# Tuning a minibinder against a sunflower protein

The surface this binder covers is a patchwork of loops, short helical stretches and a strand, with aromatic side chains lying among positively charged ones. It belongs to a putative gypsy-type transposase domain-containing protein from sunflower, Helianthus annuus. The 70-residue minibinder lays its third and fourth helices across it.

Target sequence: MPDAYRATYPQDRDTSADSPAGMATLFSDFFGICNLRLPLTIFMVDLLEFYRIHISQLSPLGMVRVCHFKYCFRSQDIVLLVENFRRFYQMHTQLSFSSFRPREGAPKIMSSPPKGLTTWKSKFFYVKEAAVGCKQFSEM

Starting binder: EDFSKLSNMSEEEQREFFRKELDKKGASSFASAMQVFVEFFNEIKDNSDSIEEFFIHLEALAEVIDERFN

Here is the predicted structure of the unmutated complex.
Amino acid sequence: MPDAYRATYPQDRDTSADSPAGMATLFSDFFGICNLRLPLTIFMVDLLEFYRIHISQLSPLGMVRVCHFKYCFRSQDIVLLVENFRRFYQMHTQLSFSSFRPREGAPKIMSSPPKGLTTWKSKFFYVKEAAVGCKQFSEM
Amino acid sequence: EDFSKLSNMSEEEQREFFRKELDKKGASSFASAMQVFVEFFNEIKDNSDSIEEFFIHLEALAEVIDERFN
């Protein structure tokens, strides 16, 4: 396993926005609920760049919709494009975190999104940015 | 606790392994659960032969943490 995958526990005063230089914040629910894989695929990188967000700004509810969309399209051999994702979802930002809401009138892709995601904001840790595989954004 | 044996376990066996290890640590608060999560994350990392095995085991750990503290 690459050394970049070593997790570090945040300092007592840290919020999820307080990652050290060269480190990325991840939420544990990205793995238990969203089944996120690292490094990020080209689709995931393009999505983050399009919406101008860092991975740590995406809530687990937002992440689960992205990861499920990716799985559904890959299982049917459909090309993964942000343009197509946008046909089903619009971004919603609340309390400095982004998620996605189904567009009105679009077909539903995920009929039963996870419930009970009430404690995810405090369940974070750091890894090196190299483990994530995203490019440095100008807005980081 | 022998994290090298995770690759020989089914997904349910992995979850039961993590439930037992979490009980041994006595994690009763949310903060202590995340300290254990980071510790076990790094143990899985040190005992995984591939990135995909790492994430399979990490998913089982994260599910157990979520069951207990969500």

Every structure and binding effect described here is computed, with no measurement behind it. Each candidate adds mutations to the template, the best design so far, and is compared with it. Mutated residues always belong to the binder, and the residues they contact belong to the target.

## Candidate 1: Gln35Lys and Ile51Pro

Gln35, in the third helix, rests against the target's Tyr9, while Ile51, early in the fourth, touches Met1. With both mutated, the modelled interaction gets stronger, and this becomes the template.

Both new residues keep those partners. Elsewhere, binder Phe69 gains a backbone hydrogen bond to Thr119, and binder Ser48 leaves Met1. Proline often suits the start of a helix and may steady this one, though its effect is not isolated.

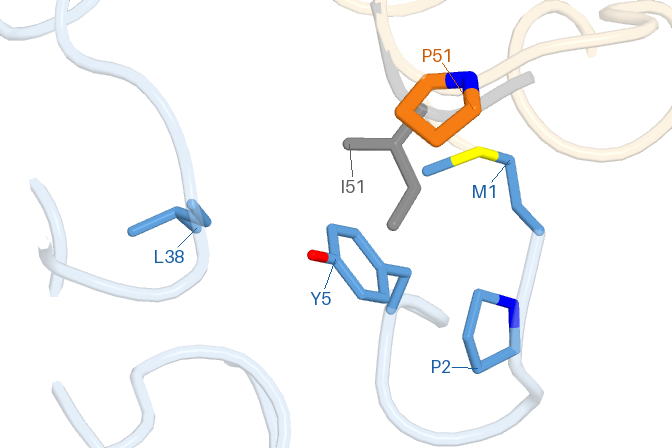
Ile51Pro near Met1, Pro2, Tyr5 and Leu38, with the old side chain gray, the new one orange and target residues blue. These views use one predicted model apiece and draw its polar contacts as dashes; some don't hold up in repeat predictions, and the text doesn't count them.

## Candidate 2: Phe41Arg and Asn42Asp

In the third helix, Phe41 lies against the target's Ala7 and Phe125. Asn42 touches Arg6 and Ala7 and hydrogen-bonds to the latter's backbone. This candidate is expected to be a much weaker binder and is dropped.

No reliable bound structure emerges. Burying a charge in place of a ring could be costly, as could losing asparagine's hydrogen-bond donor.

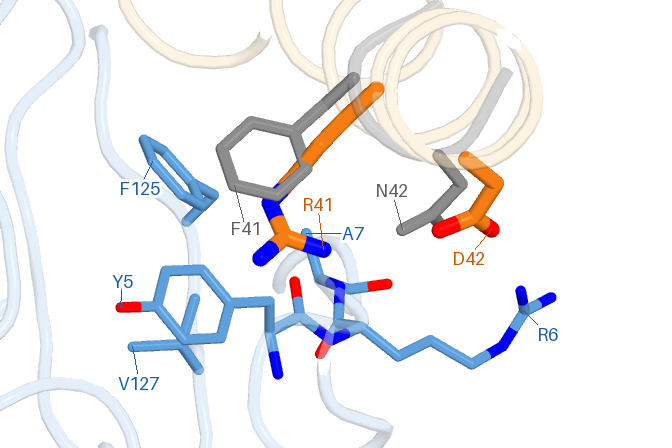
Phe41Arg and Asn42Asp overlaid on the template's pose, near target Arg6, Ala7 and Phe125.

## Candidate 3: Lys35Gln and Phe41Tyr

Lys35, beside the target's Tyr9, returns to glutamine, and Phe41, against Ala7 and Phe125, gains a hydroxyl. The modelled interaction strengthens, so both mutations carry forward.

Gln35 still touches Tyr9. Tyr41 keeps the ring's contacts and adds a hydrogen bond to the backbone of target Tyr5. That bond is a plausible source of the gain, although the reversion may contribute.

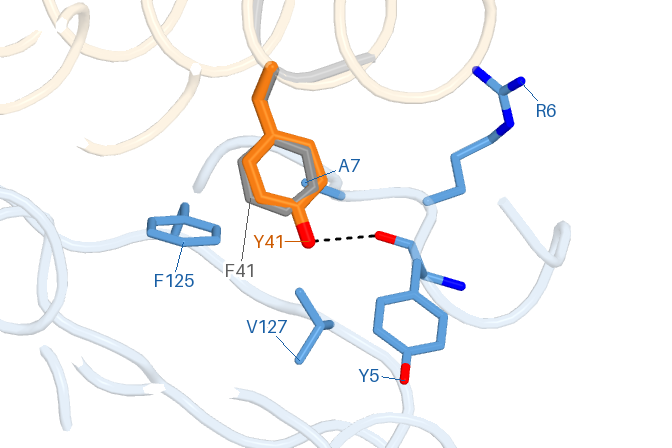
Phe41Tyr among target Tyr5, Ala7 and Phe125.

## Candidate 4: Val38His and Phe55Trp

Val38, in the third helix, nestles among the target's Ala7, Thr8, Tyr9 and Phe125. Phe55, in the fourth, meets Phe31, Arg37 and Leu38. The modelled interaction gets far weaker, and the template stands.

The binder cannot be placed with confidence. Histidine may be too large or polar for valine's niche, but this pair alone cannot assign the blame.

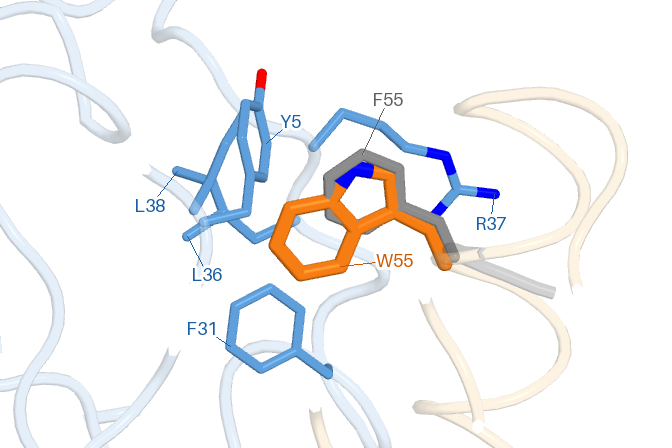
Phe55Trp overlaid on the template's pose, near target Phe31, Arg37 and Leu38.

## Candidate 5: Lys45Leu and Glu59Val

Lys45, in the third helix, touches the target's Met1, Tyr5 and similarly charged Arg6. Glu59, in the fourth, hydrogen-bonds to Asn35 and forms a salt bridge with Arg37. Predicted binding is about the same, so the template stays.

Leu45 keeps lysine's partners, while Val59 only grazes the target. Relief of charge repulsion might offset the lost polar contacts, or neither may matter much.

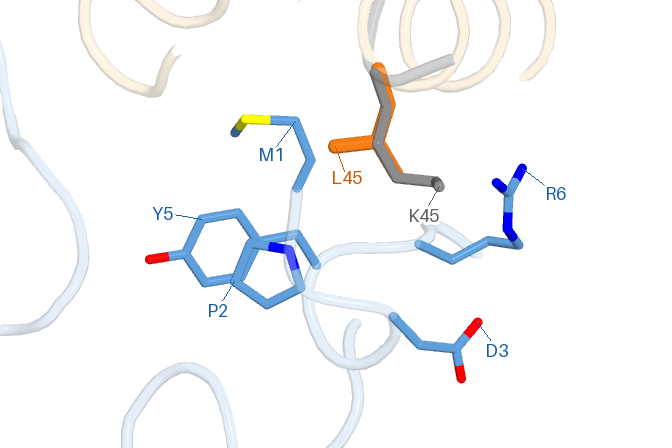
Lys45Leu beside target Met1, Tyr5 and Arg6.

## Candidate 6: Phe30Tyr and Glu59Leu

Phe30, in the third helix, covers the target's Thr119, Ser122 and Lys123, and Glu59 pairs with Asn35 and Arg37. The modelled interaction is essentially unchanged, and neither mutation is kept.

Tyr30 makes no lasting contact, and Leu59 settles against Gly32. The original contacts at both positions appear dispensable.

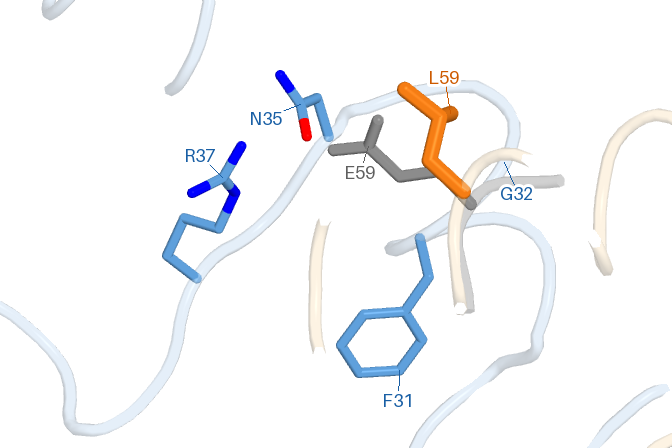
Glu59Leu near target Gly32, Asn35 and Arg37.

## Candidate 7: Met34Phe and Glu59Met

Met34, in the third helix, lies along the target's Lys123, Phe124 and Phe125, while Glu59 engages Asn35 and Arg37. A weaker binder is expected, and the template is retained.

Phe34 reaches Tyr9 and Ser28 but misses Phe125, which binder Val38 also loses. Met59 touches only Asn35. Since other replacements at 59 are tolerated, disturbed packing around Phe125 is the likelier cause.

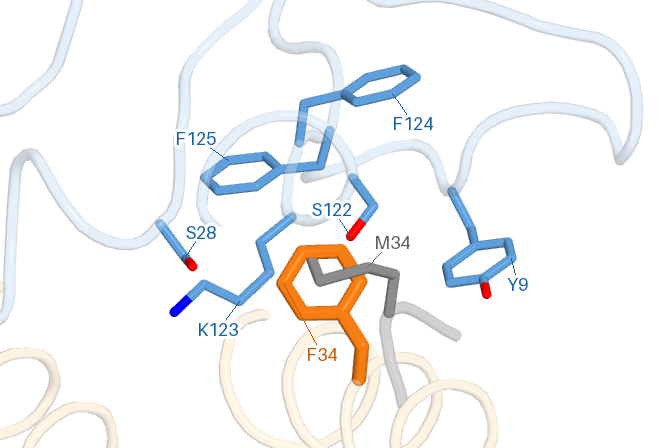
Met34Phe among target Tyr9, Ser28, Lys123, Phe124 and Phe125.

## Candidate 8: Phe37Leu and Phe54Tyr

Phe37, in the third helix, presses on the target's Ser28 and Phe125. Phe54, in the fourth, touches Met1. Mutating them makes the modelled interaction much weaker, and the pair is discarded.

There is no dependable pose to inspect. Leucine may leave a gap beside Phe125, or the new hydroxyl at 54 may lack a partner.

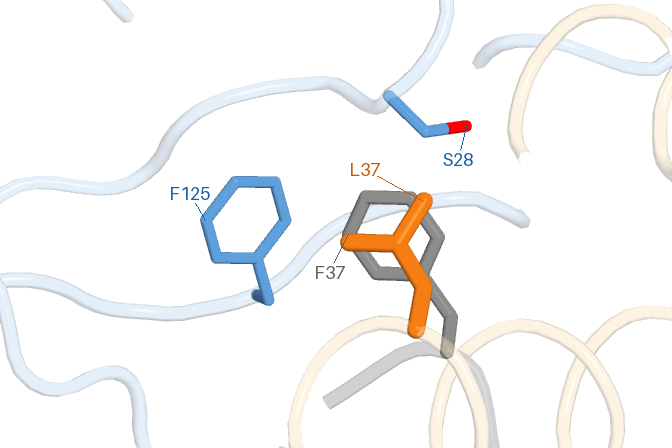
Phe37Leu overlaid on the template's pose, beside target Ser28 and Phe125.

## Candidate 9: Gln35Glu and Phe55Leu

Gln35 contacts the target's Tyr9, and Phe55 sits against Phe31, Arg37 and Leu38. The result is expected to be a far weaker binder and is set aside.

Its placement on the target is uncertain. Leucine may underfill the ring's space, though the new charge at 35 could also be responsible.

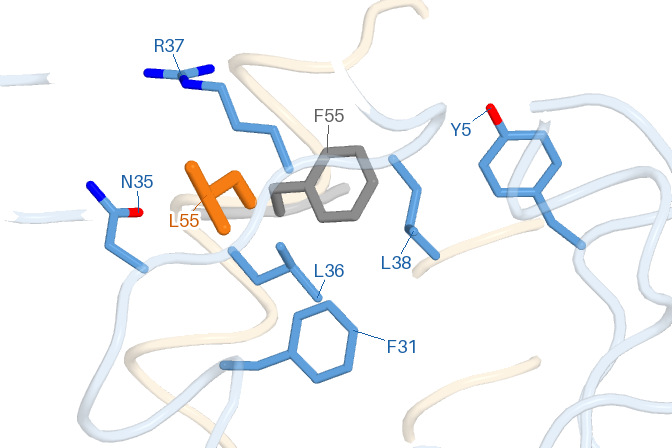
Phe55Leu near target Phe31, Arg37 and Leu38.

## Candidate 10: Phe30Gln and Glu59Trp

Phe30 gives up its ring beside the target's Thr119, Ser122 and Lys123, and Glu59 its charge beside Asn35 and Arg37. The modelled interaction holds roughly level, leaving the template in place.

Gln30 hydrogen-bonds to Ser122 and touches Lys123. Trp59 spreads over Phe31, Asn35 and Arg37 and hydrogen-bonds to the Leu36 backbone. These new contacts may simply be worth about as much as the old ones.

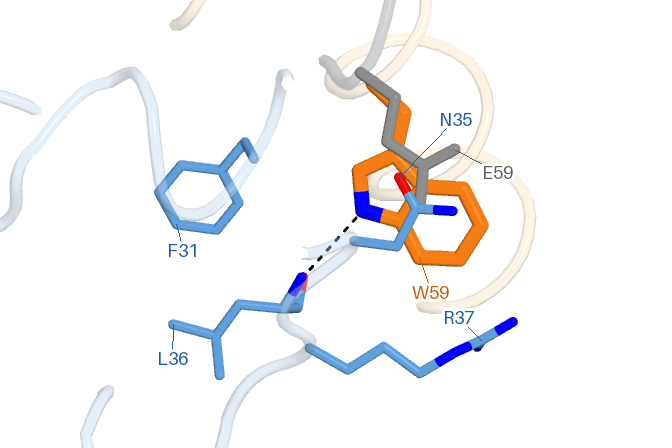
Glu59Trp with target Phe31, Asn35, Leu36 and Arg37.

## Candidate 11: Phe30Met and Phe37Tyr

Phe30 rests on the target's Thr119, Ser122 and Lys123, and Phe37 on Ser28 and Phe125. Here the modelled interaction weakens sharply, so neither mutation is adopted.

No convincing complex is predicted. Position 30 has accepted other side chains, which points suspicion at Tyr37, whose hydroxyl may not fit.

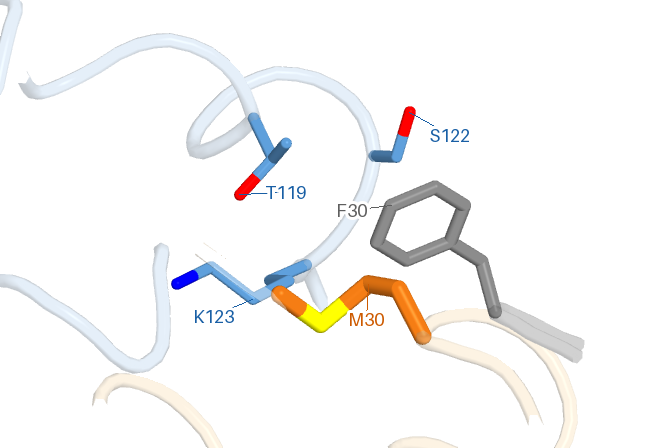
Phe30Met overlaid on the template's pose, near target Thr119, Ser122 and Lys123.

## Candidate 12: Phe55Trp and Asp66Glu

Phe55 meets the target's Phe31, Arg37 and Leu38. Asp66, late in the fourth helix, forms a salt bridge with Lys123 but sits near the negative Asp29. This candidate is expected to be a stronger binder and becomes the template.

Trp55 keeps the old partners and extends to Met1 and Tyr5. Glu66 rests on Ile33, with neither the salt bridge nor the repulsion. Broader packing and less charge conflict may both help. Because tryptophan fits here, His38 looks like the problem in candidate 4.

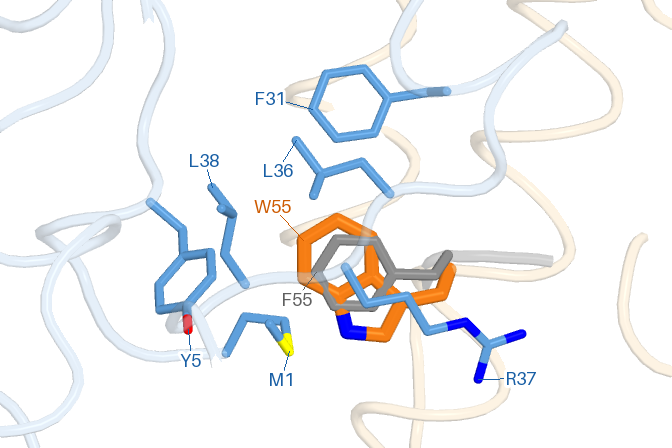
Phe55Trp among target Met1, Tyr5, Phe31, Arg37 and Leu38.

## Candidate 13: Tyr41Ile and Glu52Asp

Tyr41 hydrogen-bonds to the target's Tyr5 backbone and touches Ala7 and Phe125. Glu52, in the fourth helix, forms a salt bridge with Arg37. The modelled interaction becomes much weaker, and the template is unchanged.

Asp52 preserves the salt bridge. Ile41 still touches Ala7 and Phe125 but lacks the hydrogen bond, and binder Met34 slips off Phe124 and Phe125. Losing tyrosine's ring and hydroxyl is probably the larger cost.

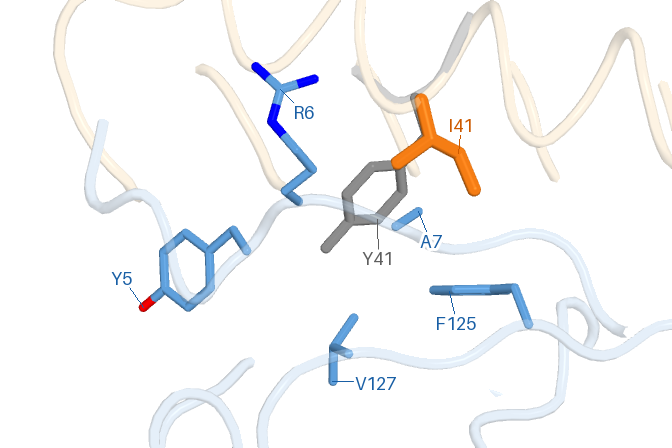
Tyr41Ile beside target Tyr5, Ala7 and Phe125.

## Candidate 14: Met34Lys and Asn70Arg

Met34 lines the target's Lys123, Phe124 and Phe125, and Asn70, at the binder's tail, hydrogen-bonds to the Gly116 backbone. The pair is expected to give a much weaker binder and is not kept.

Lys34 touches only Pro10, while Arg70 makes backbone-mediated hydrogen bonds with Lys115, Thr118 and Thr119. Those bonds apparently cannot make up for methionine's lost hydrophobic packing.

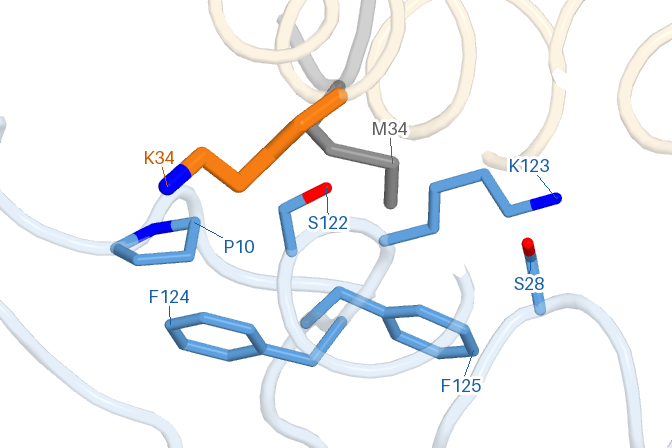
Met34Lys with target Pro10, Lys123, Phe124 and Phe125.

## Candidate 15: Met34Phe and Val38Asn

Met34 and Val38 both touch the target's Phe125, with the former also on Lys123 and Phe124 and the latter on Ala7 through Tyr9. The modelled interaction is far weaker, so the template remains.

No trustworthy pose results. Phe34 has already featured in a milder setback, and a polar asparagine in valine's niche may compound it.

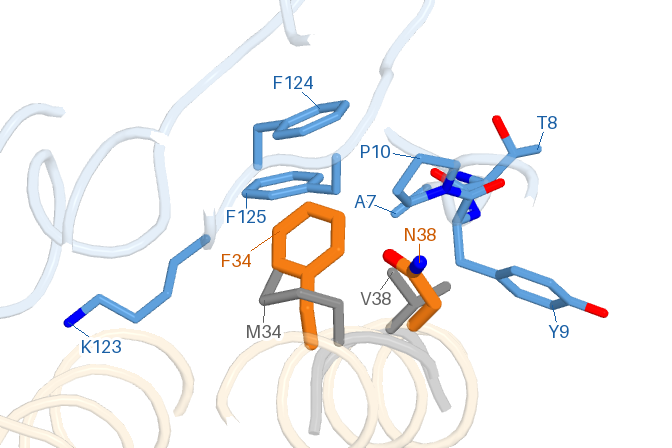
Met34Phe and Val38Asn overlaid on the template's pose, near target Ala7, Tyr9, Phe124 and Phe125.

## Candidate 16: Phe54Tyr and Glu66Lys

Phe54 touches the target's Met1, and Glu66 leans on Ile33. A much weaker binder is predicted, and both mutations are dropped.

The bound arrangement is unresolved, so contacts offer no explanation. Lys66 might repel target Lys123, but Tyr54 also appears in candidate 8 and is equally suspect.

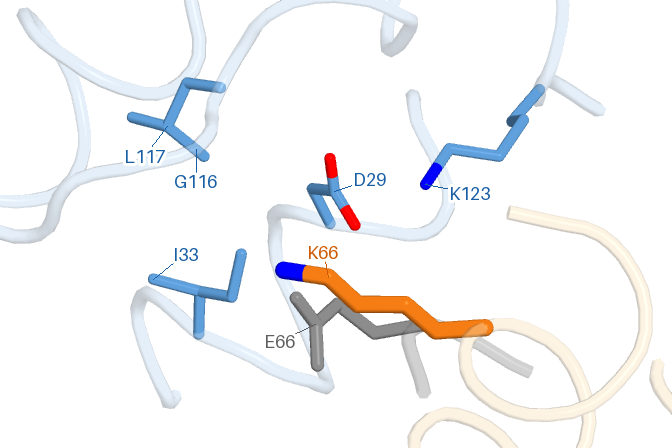
Glu66Lys near target Asp29, Ile33 and Lys123.

## Candidate 17: Asn42Asp and Trp55Phe

Asn42 touches the target's Arg6 and hydrogen-bonds to the Ala7 backbone. Trp55 spans Met1, Tyr5, Phe31, Arg37 and Leu38. The modelled interaction weakens greatly, and the template holds.

The binder finds no clear placement. Phenylalanine at 55 serves in earlier templates, so Asp42, shared with candidate 2, is the likelier culprit, perhaps because its side chain cannot donate a hydrogen bond.

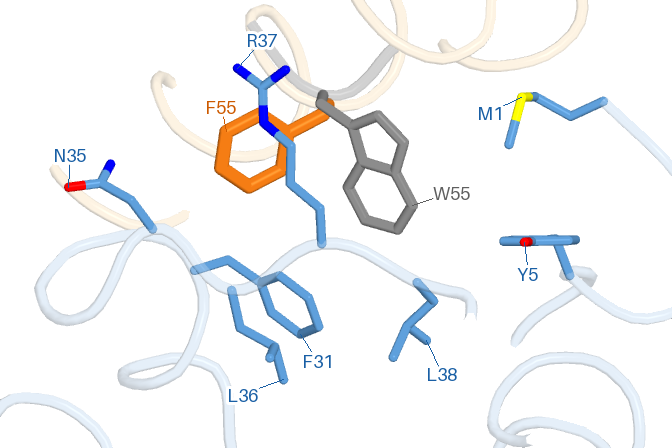
Trp55Phe overlaid on the template's pose, near target Met1, Tyr5, Phe31 and Arg37.

## Candidate 18: Phe37Leu and Trp55Phe

Both side chains shrink: Phe37 against the target's Ser28 and Phe125, and Trp55 against Met1, Tyr5, Phe31, Arg37 and Leu38. This candidate is expected to be a far weaker binder and is rejected.

Its pose is too uncertain to read. Leu37 recurs from candidate 8, suggesting that this site needs its ring, though the smaller residue at 55 may add to the loss.

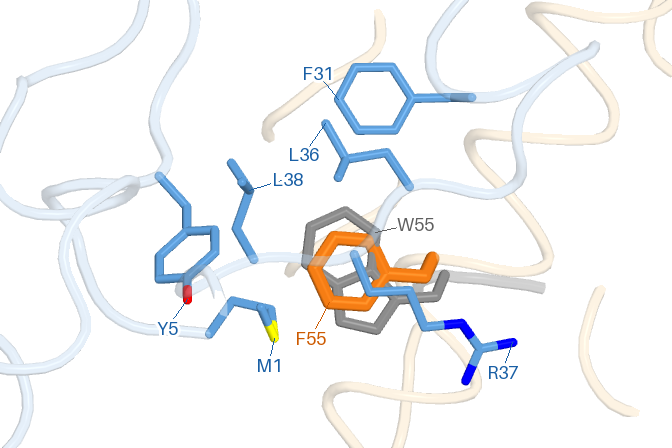
Trp55Phe overlaid on the template's pose, beside target Tyr5, Phe31 and Leu38.

## The best design

Candidate 12 is the overall best, carrying Phe41Tyr, Ile51Pro, Phe55Trp and Asp66Glu. It is expected to be a much stronger binder than the starting design, and its interface is predicted with confidence.

Final binder: EDFSKLSNMSEEEQREFFRKELDKKGASSFASAMQVFVEFYNEIKDNSDSPEEFWIHLEALAEVIEERFN

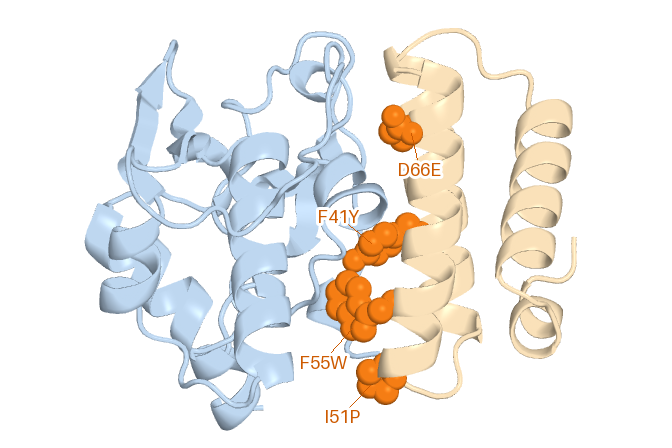
The whole final complex, with the target pale blue, the binder pale orange and side chains that differ from the start as orange spheres.

## What this target wants from a binder

The predictions favor a closely fitted hydrophobic cluster around the target's Phe125, built from the binder's third helix: flexible methionine at 34, phenylalanine at 37, compact valine at 38 and an aromatic ring at 41. Tyrosine there also reaches the target's Tyr5 backbone, while binder Asn42 bonds to that of Ala7.

On the fourth helix, they favor a large aromatic at 55, with tryptophan linking the target's N-terminus to Phe31 and Leu38. Proline at 51 and glutamate at 66 accompany gains, and phenylalanine at 54 seems worth keeping. Binder positions 30 and 59 accept varied chemistry without predicted benefit.

The predictions argue against charged or polar replacements at 34 and 38, a ring at 34, leucine or tyrosine at 37, nonaromatic residues at 41 or 55, aspartate at 42, tyrosine at 54 and possibly lysine at 66. Because the mutations come in pairs, each preference is an inference, firmest where the same loss recurs with different partners.